# Nanobody variants against an Enterobacterales phage related protein

The target, a phage related protein from Enterobacterales: MANKHLHLNLKGEYFHAIRAGKKVEEYRLYNEYWRKRLEGREYTRLIIKWGYPSDDEKDRIIVLPYMGYEIKLIQHPLFGPDPVKVFAIKCDIYWQYRF

The starting nanobody, numbered sequentially along its chain: DVQLVESGGGLVQPGGSLRLSCAASGFTLSDDFMGWFRQAPGKEREFIGTIAGIDNSTWYAVSEKGRFTISRDNSKNTLYLQMNSLRPEDTAVYYCARAYADGILDGFDYWGQGTLVTVSS

The two are predicted to dock like this:
């Protein structure tokens, strides 16, 4: 359990924003599926993928230390004016240089 | 080729119930995150709820207040929306959609054509 990797598959525009350092959090709904995968779980690495690459397509994969998440309320255009509760999974590629 | 076809819409009186269907082809419902949306005339598309393919866990927009239930039948590769206690403000075109990946907040990439629900006295 302690050596598990968390895998996230993303659309290209979000993947590229993370690689460029412009996106530092990836959101997932606070639902039972994500609660089972995130709450009380320990991961060592966060594996961010553009679509579903093969292992040798390294330009479509970002490997980060797993830095956990925050629970947030956000507004999202697809869900209208009501805020949605989300996991904000940390994915800052400049994690070593935050100071 | 991914295809989603909604059906079951129609005219219903206030207080009534209706079950919508979303027949999927080109993929297996149990492998994906699916959502239901609606769009009333002159309004933006509104999220209703989602179901995770692997464990059937559901999540609903707070505005529904427990009137709607999402379910599926894997043997028919079909998603359902059960709507109860219908009100005139539920009048809309209802859409099912498939999330791009395991992150529905990254958007939905496949949409059905919609089915019209009219709630009128």
């Amino acid at each position: 359990m302690a050596n598990k990797h968390l895998h996230l598959n993303l659309k290209g525009e979000y993947f590229h924003a993370i690689r460029a350092g412009k996106k530092v959090e990836e959101y997932r709904l606070y639902n039972e599926y994500w609660r089972k995968r995130l709450e009380g779980r320990e991961y060592t690495r966060l594996i961010i993928k553009w679509g579903y690459p093969s292992d040798d397509e390294k330009d479509r994969i970002i490997v980060l230390p797993y830095m956990g998440y925050e629970i947030k309320l956000i507004q999202h255009p697809l869900f209208g004016p009501d805020p949605v509760k989300v996991f904000a999974i940390k994915c800052d590629i400049y994690w070593q240089y935050r100071f | 080729d991914v295809q989603l076809v909604e059906s079951g819409g129609g005219l219903v009186q206030p207080g009534g119930s209706l079950r919508l269907s979303c027949a999927a082809s080109g993929f297996t419902l149990s492998d994906d995150f699916m959502g239901w949306f609606r769009q009333a005339p002159g309004k933006e598309r509104e999220f209703i709820g989602t179901i995770a393919g692997i464990d059937n866990s559901t999540w609903y927009a707070v505005s529904e207040k427990g009137r709607f239930t999402i379910s599926r039948d894997n043997s028919k590769n079909t998603l359902y929306l059960q709507m109860n206690s219908l009100r005139p403000e539920d009048t809309a075109v209802y859409y099912c959609a498939r999330a791009y990946a395991d992150g529905i907040l990254d958007g939905f990439d496949y949409w059905g054509q919609g089915t019209l629900v009219t709630v009128s006295s």

All structures, and every verdict on whether a mutation helped or hurt binding, were computed rather than measured.

## F33H+S57Y+D106S

According to the structural model, F33H+S57Y+D106S decreased binding. In the parent, F33 in CDR1 rested against target Y33, S57 in CDR2 grazed target E32 and Y33, and D106 in CDR3 formed a salt bridge with target R28. Serine cannot supply that charge, a possible cost, but the variant had no reliable pose to inspect.

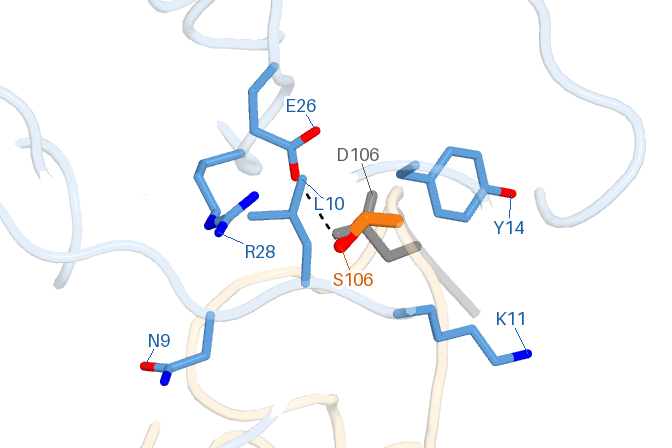
D106S near target Y14, E26 and R28, with the old side chain gray, the new one orange and target residues blue. Dashes in these pictures mark polar contacts in a single prediction; the discussion ignores those that don't recur across predictions.

## I54L+D102L+L105F

With I54L+D102L+L105F swapped in, the nanobody ended up a weaker predicted binder. Its I54 had touched target Y33, D102 had paired with target R28, and L105 had nestled among target Y27, R28, H76, F79 and V86. The new contacts were uncertain, though leucine at 102 necessarily gave up a salt bridge.

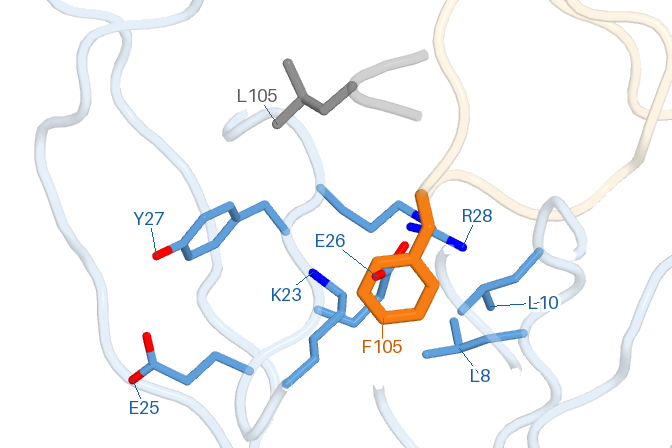
L105F overlaid on the parent's pose, with target E26, Y27 and R28.

## F33V+D106F+G107D

Introduced into this binder, F33V+D106F+G107D was a predicted setback. It removed the ring that met target Y33 and moved an acid from position 106, where it reached target R28, to 107, which had no stable contact. Either change could have hurt, and no trustworthy pose emerged.

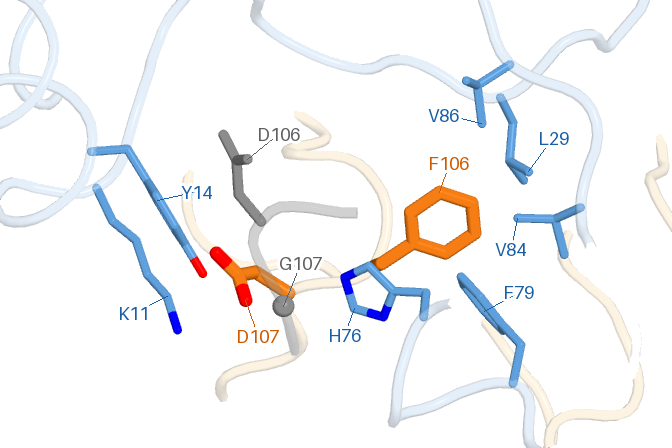
D106F+G107D overlaid on the parent's pose, with target K11, Y14, H76 and F79.

## A101L+L105M

A101L+L105M appeared to have little effect on predicted binding. Leucine at 101 reached beyond target N9 to L10, G51 and Y52, while methionine at 105 kept the old neighbors and added target L29. However, binder Y100 lost target L10, and binder D102 lost its backbone hydrogen bond to target W34. Gains and losses may have canceled, and the parent stayed.

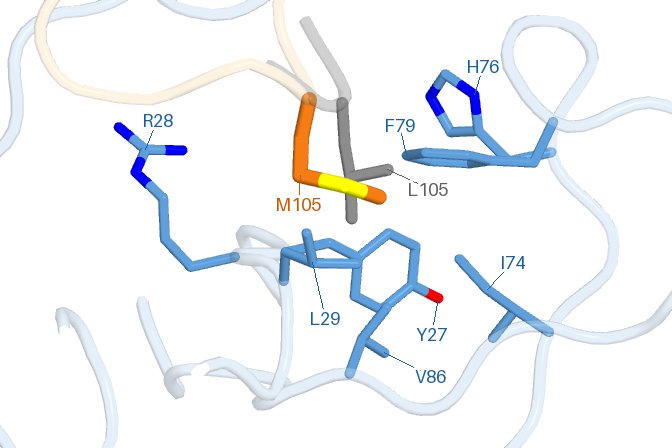
L105M among target Y27, L29, H76 and F79.

## F33Y+D106S

Carrying F33Y+D106S, the binder formed a weaker modelled interaction than the parent. Position 33, which had faced target Y33, stayed aromatic, while 106 lost the charge that paired with target R28. That loss was again a suspect, but the pose was unresolved and tyrosine's extra hydroxyl could also have mattered.

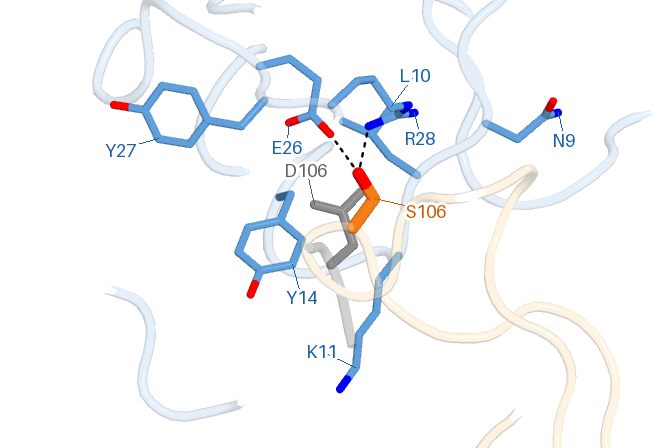
D106S with target K11, Y14, E26 and R28.

## Y100R+L105F+G107Y

The model indicated that Y100R+L105F+G107Y reduced binding. Binder Y100 had lain against target L10 and K11, so arginine may have brought two positive charges together. The other mutations added rings to CDR3, at the well-surrounded 105 and the previously unengaged 107. Their new contacts could not be assigned.

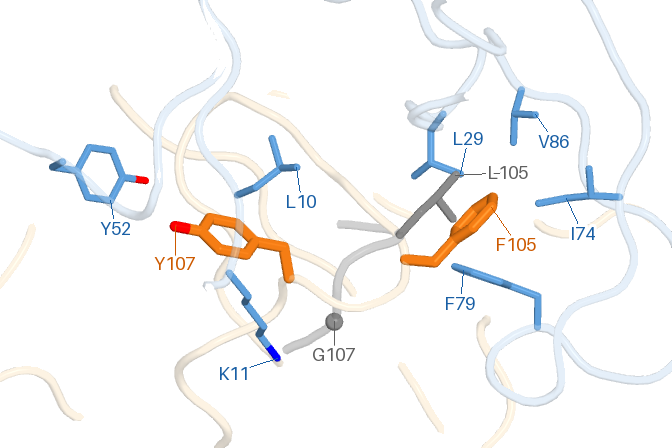
L105F+G107Y with target L29, Y52, F79 and V86.

## G53Q+A101G

Swapping in G53Q+A101G produced a stronger predicted binder, which became the parent. Position 53 made no lasting contact before or after. Alanine at 101 had pressed on target N9, whereas glycine only brushed target N9 and Y52.

Next door, binder D102 traded its hydrogen bond to target W34 for contact with target L8 and hydrogen bonds to the backbone of target N9. Glycine's flexibility may have let the loop settle differently, although neither mutation was tested alone.

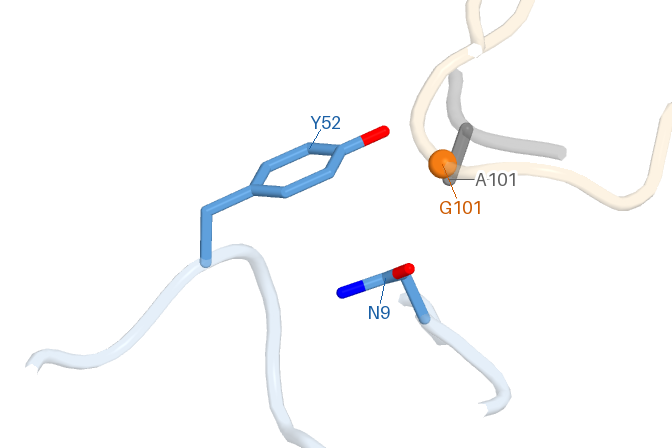
A101G beside target N9 and Y52.

## F33M+F108D

In the new parent, F33M+F108D was a large setback for predicted binding. Binder F33 had leaned on target Y33, and F108 on target L78. No dependable pose was found, but a charged aspartate would probably be a poor partner for that leucine, and methionine lacks a flat face to offer the tyrosine.

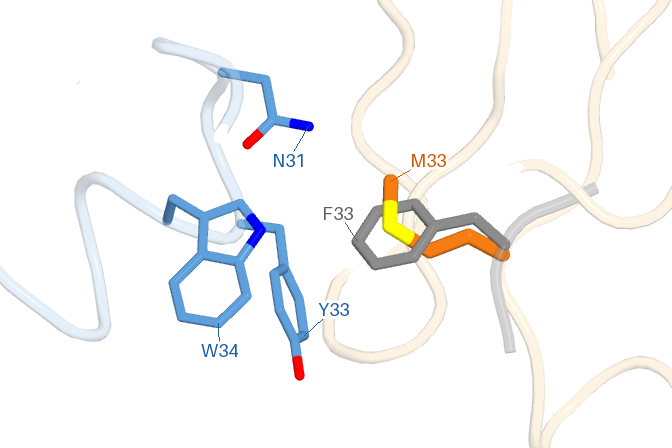
F33M overlaid on the parent's pose, with target N31, Y33 and W34.

## Y100R+L105F

Y100R+L105F appeared to impair binding in the model, leaving the pose uncertain. The parent's Y100 had contacted target L10, K11 and G51, while L105 sat in the pocket around target Y27 and F79. Repulsion between arginine and target K11 remained plausible, but this pair could not separate the two mutations.

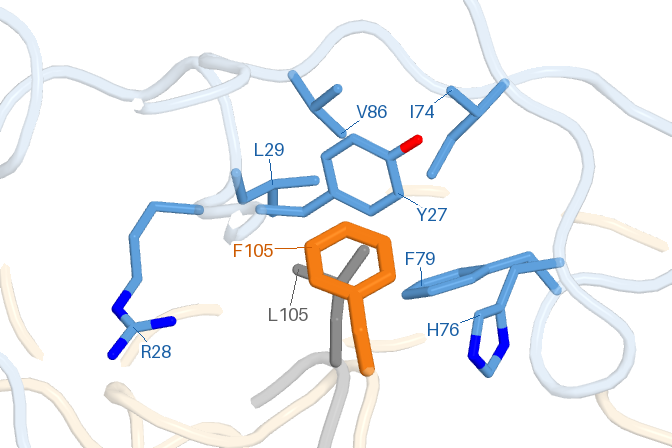
L105F with target Y27, R28, H76 and F79.

## L29I+N56G+L105F

With L29I+N56G+L105F, the binder's predicted interaction was far stronger than the parent's, and all three mutations were carried forward. Phenylalanine at 105 kept leucine's contacts with target Y27, R28, L29, H76 and F79 and reached V86, though the backbone hydrogen bond to H76 disappeared. A larger ring plausibly suited this mostly hydrophobic, partly aromatic pocket.

Binder positions 29 and 56 had no consistent contacts either way, yet CDR2 changed its grip: Q53 and S57 gained hydrogen bonds to target Y33 as I54 let go of it. Glycine at 56 may have allowed this, so the credit belongs to the trio. The earlier losses with L105F may have reflected its companions.

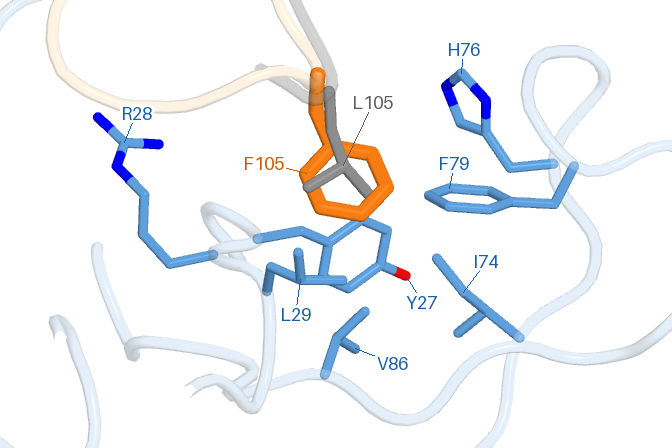
L105F among target Y27, L29, H76, F79 and V86.

## S57N+Y100R

According to the model, S57N+Y100R sharply decreased binding. Binder S57 had fitted against target E32 and hydrogen bonded to the backbone of target Y33, a geometry the longer asparagine might not match. Arginine again replaced the ring beside target L10 and K11. Neither new side chain could be placed reliably.

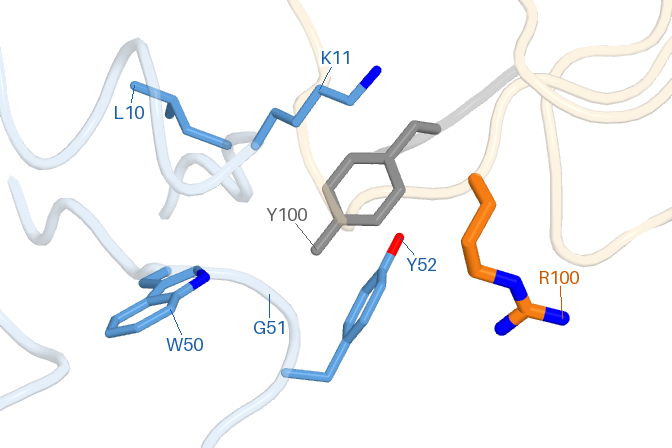
Y100R overlaid on the parent's pose, with target L10, K11 and Y52.

## I104Y+D106L

Given I104Y+D106L, the nanobody ended up a much weaker predicted binder, without a clear pose. Its I104 had fitted against target L29, L78 and F79, where tyrosine may be too bulky or polar. Its D106 had touched target Y14 and hydrogen bonded to the backbone of target K11. Leucine removed a like charge near target E26, but its side chain could not make that bond.

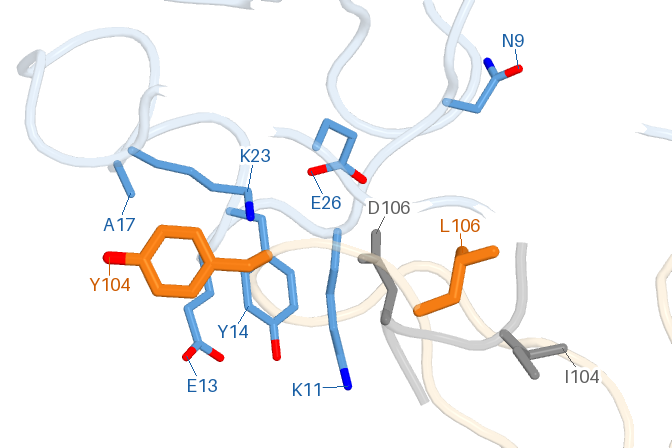
I104Y+D106L overlaid on the parent's pose, with target K11, Y14 and E26.

## Y100A+G101A

Y100A+G101A was a major setback for computed binding. Alanine at 100 removed the ring that covered target L10 and K11. At 101, it may have restricted a backbone that had hydrogen bonded to target Y52. The variant's own contacts remained undetermined.

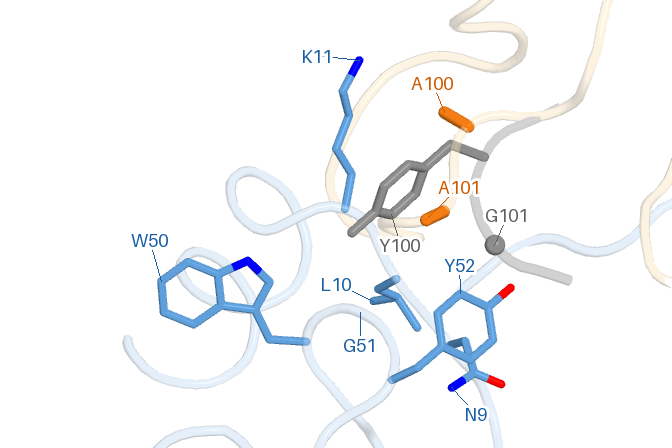
Y100A+G101A overlaid on the parent's pose, with target L10, K11 and Y52.

## A52L+G101I

A52L+G101I appeared to impair predicted binding severely. Both mutations enlarged small residues at the interface: binder A52 had touched target Y33, and G101 had bonded to target Y52. Crowding was possible, though no firm pose showed it. Leucine at 101 had been tolerated in the starting design alongside L105M, so size alone may not explain this result.

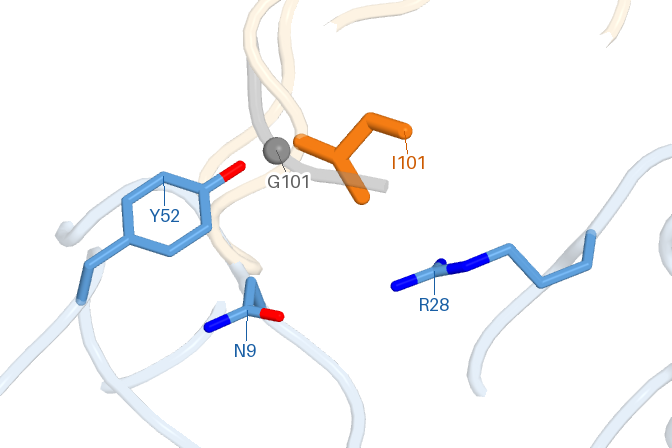
G101I overlaid on the parent's pose, with target N9, R28 and Y52.

## W59L+I104K

Carrying W59L+I104K, the binder formed a far weaker modelled interaction than the parent. Its W59 had spanned target L29, N31, F79 and V84, and I104 had shared that largely hydrophobic surface. The new arrangement was unclear, but leucine would cover less area, and burying lysine's charge would probably be costly.

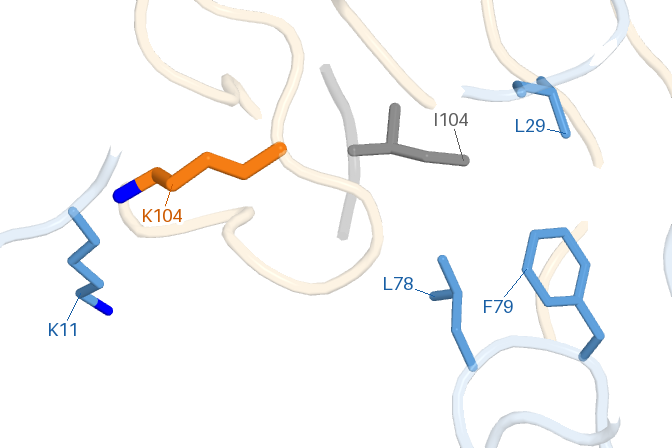
I104K overlaid on the parent's pose, with target L29, L78 and F79.

## S57K+D102Y

The model predicted that S57K+D102Y greatly decreased binding, and the nanobody adopted a different pose. Lysine at 57 left target E32 and Y33 for a salt bridge with target D82. Tyrosine at 102 touched target N9 and L10 and made a backbone hydrogen bond to target R28, but aspartate's salt bridge to R28 and bonds to target N9 and W34 were gone. The new contacts apparently did not compensate.

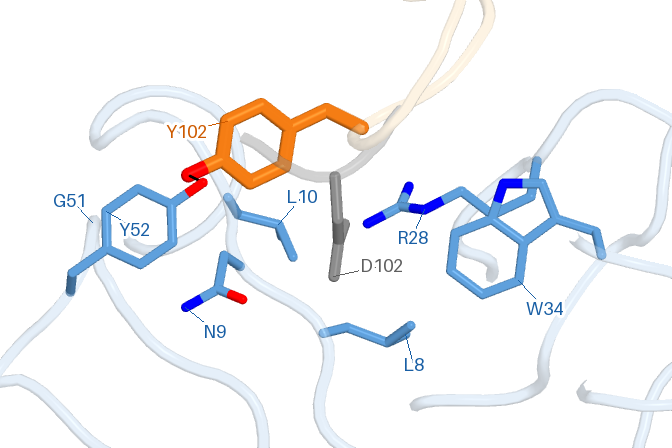
D102Y with target N9, L10, R28 and W34.

## The best design and what this target wants

The top-ranked design carried L29I+G53Q+N56G+A101G+L105F. Its predicted binding was far better than the starting nanobody's, with moderate confidence in the modelled interface.

Its sequence: DVQLVESGGGLVQPGGSLRLSCAASGFTISDDFMGWFRQAPGKEREFIGTIAQIDGSTWYAVSEKGRFTISRDNSKNTLYLQMNSLRPEDTAVYYCARAYGDGIFDGFDYWGQGTLVTVSS

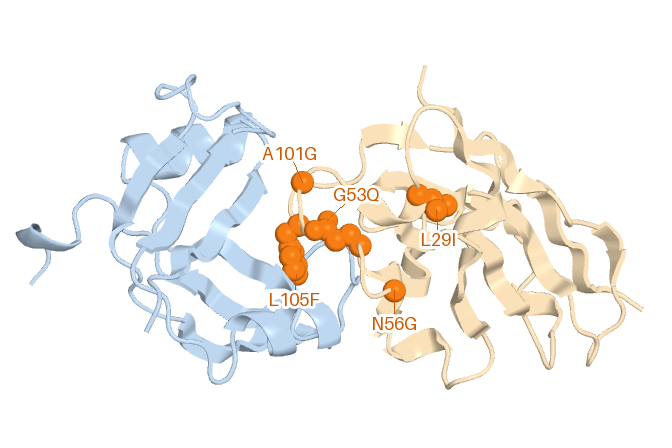
The final complex, with the target pale blue, the binder pale orange and side chains that differ from the start as orange spheres.

Because mutations always came in groups, preferences at single positions are inferences. The predictions favored hydrophobic cover over target L29, L78, F79 and their neighbors, supplied by binder W59, I104, F105 and F108, with framework F37 and F47. They also favored polar anchors in CDR3: aspartate at 102 for target R28 and N9, and aspartate at 106 for the backbone of target K11.

Elsewhere, the preferred binder had tyrosine at 100 against target L10 and K11, and a flexible glycine at 101. It surrounded target Y33 with aromatic F33, small A52 and hydrogen-bonding Q53 and S57. The predictions argued against adding charge at binder positions 100, 104 or 108, replacing either anchoring aspartate, or stripping the rings from 33, 59 and 100.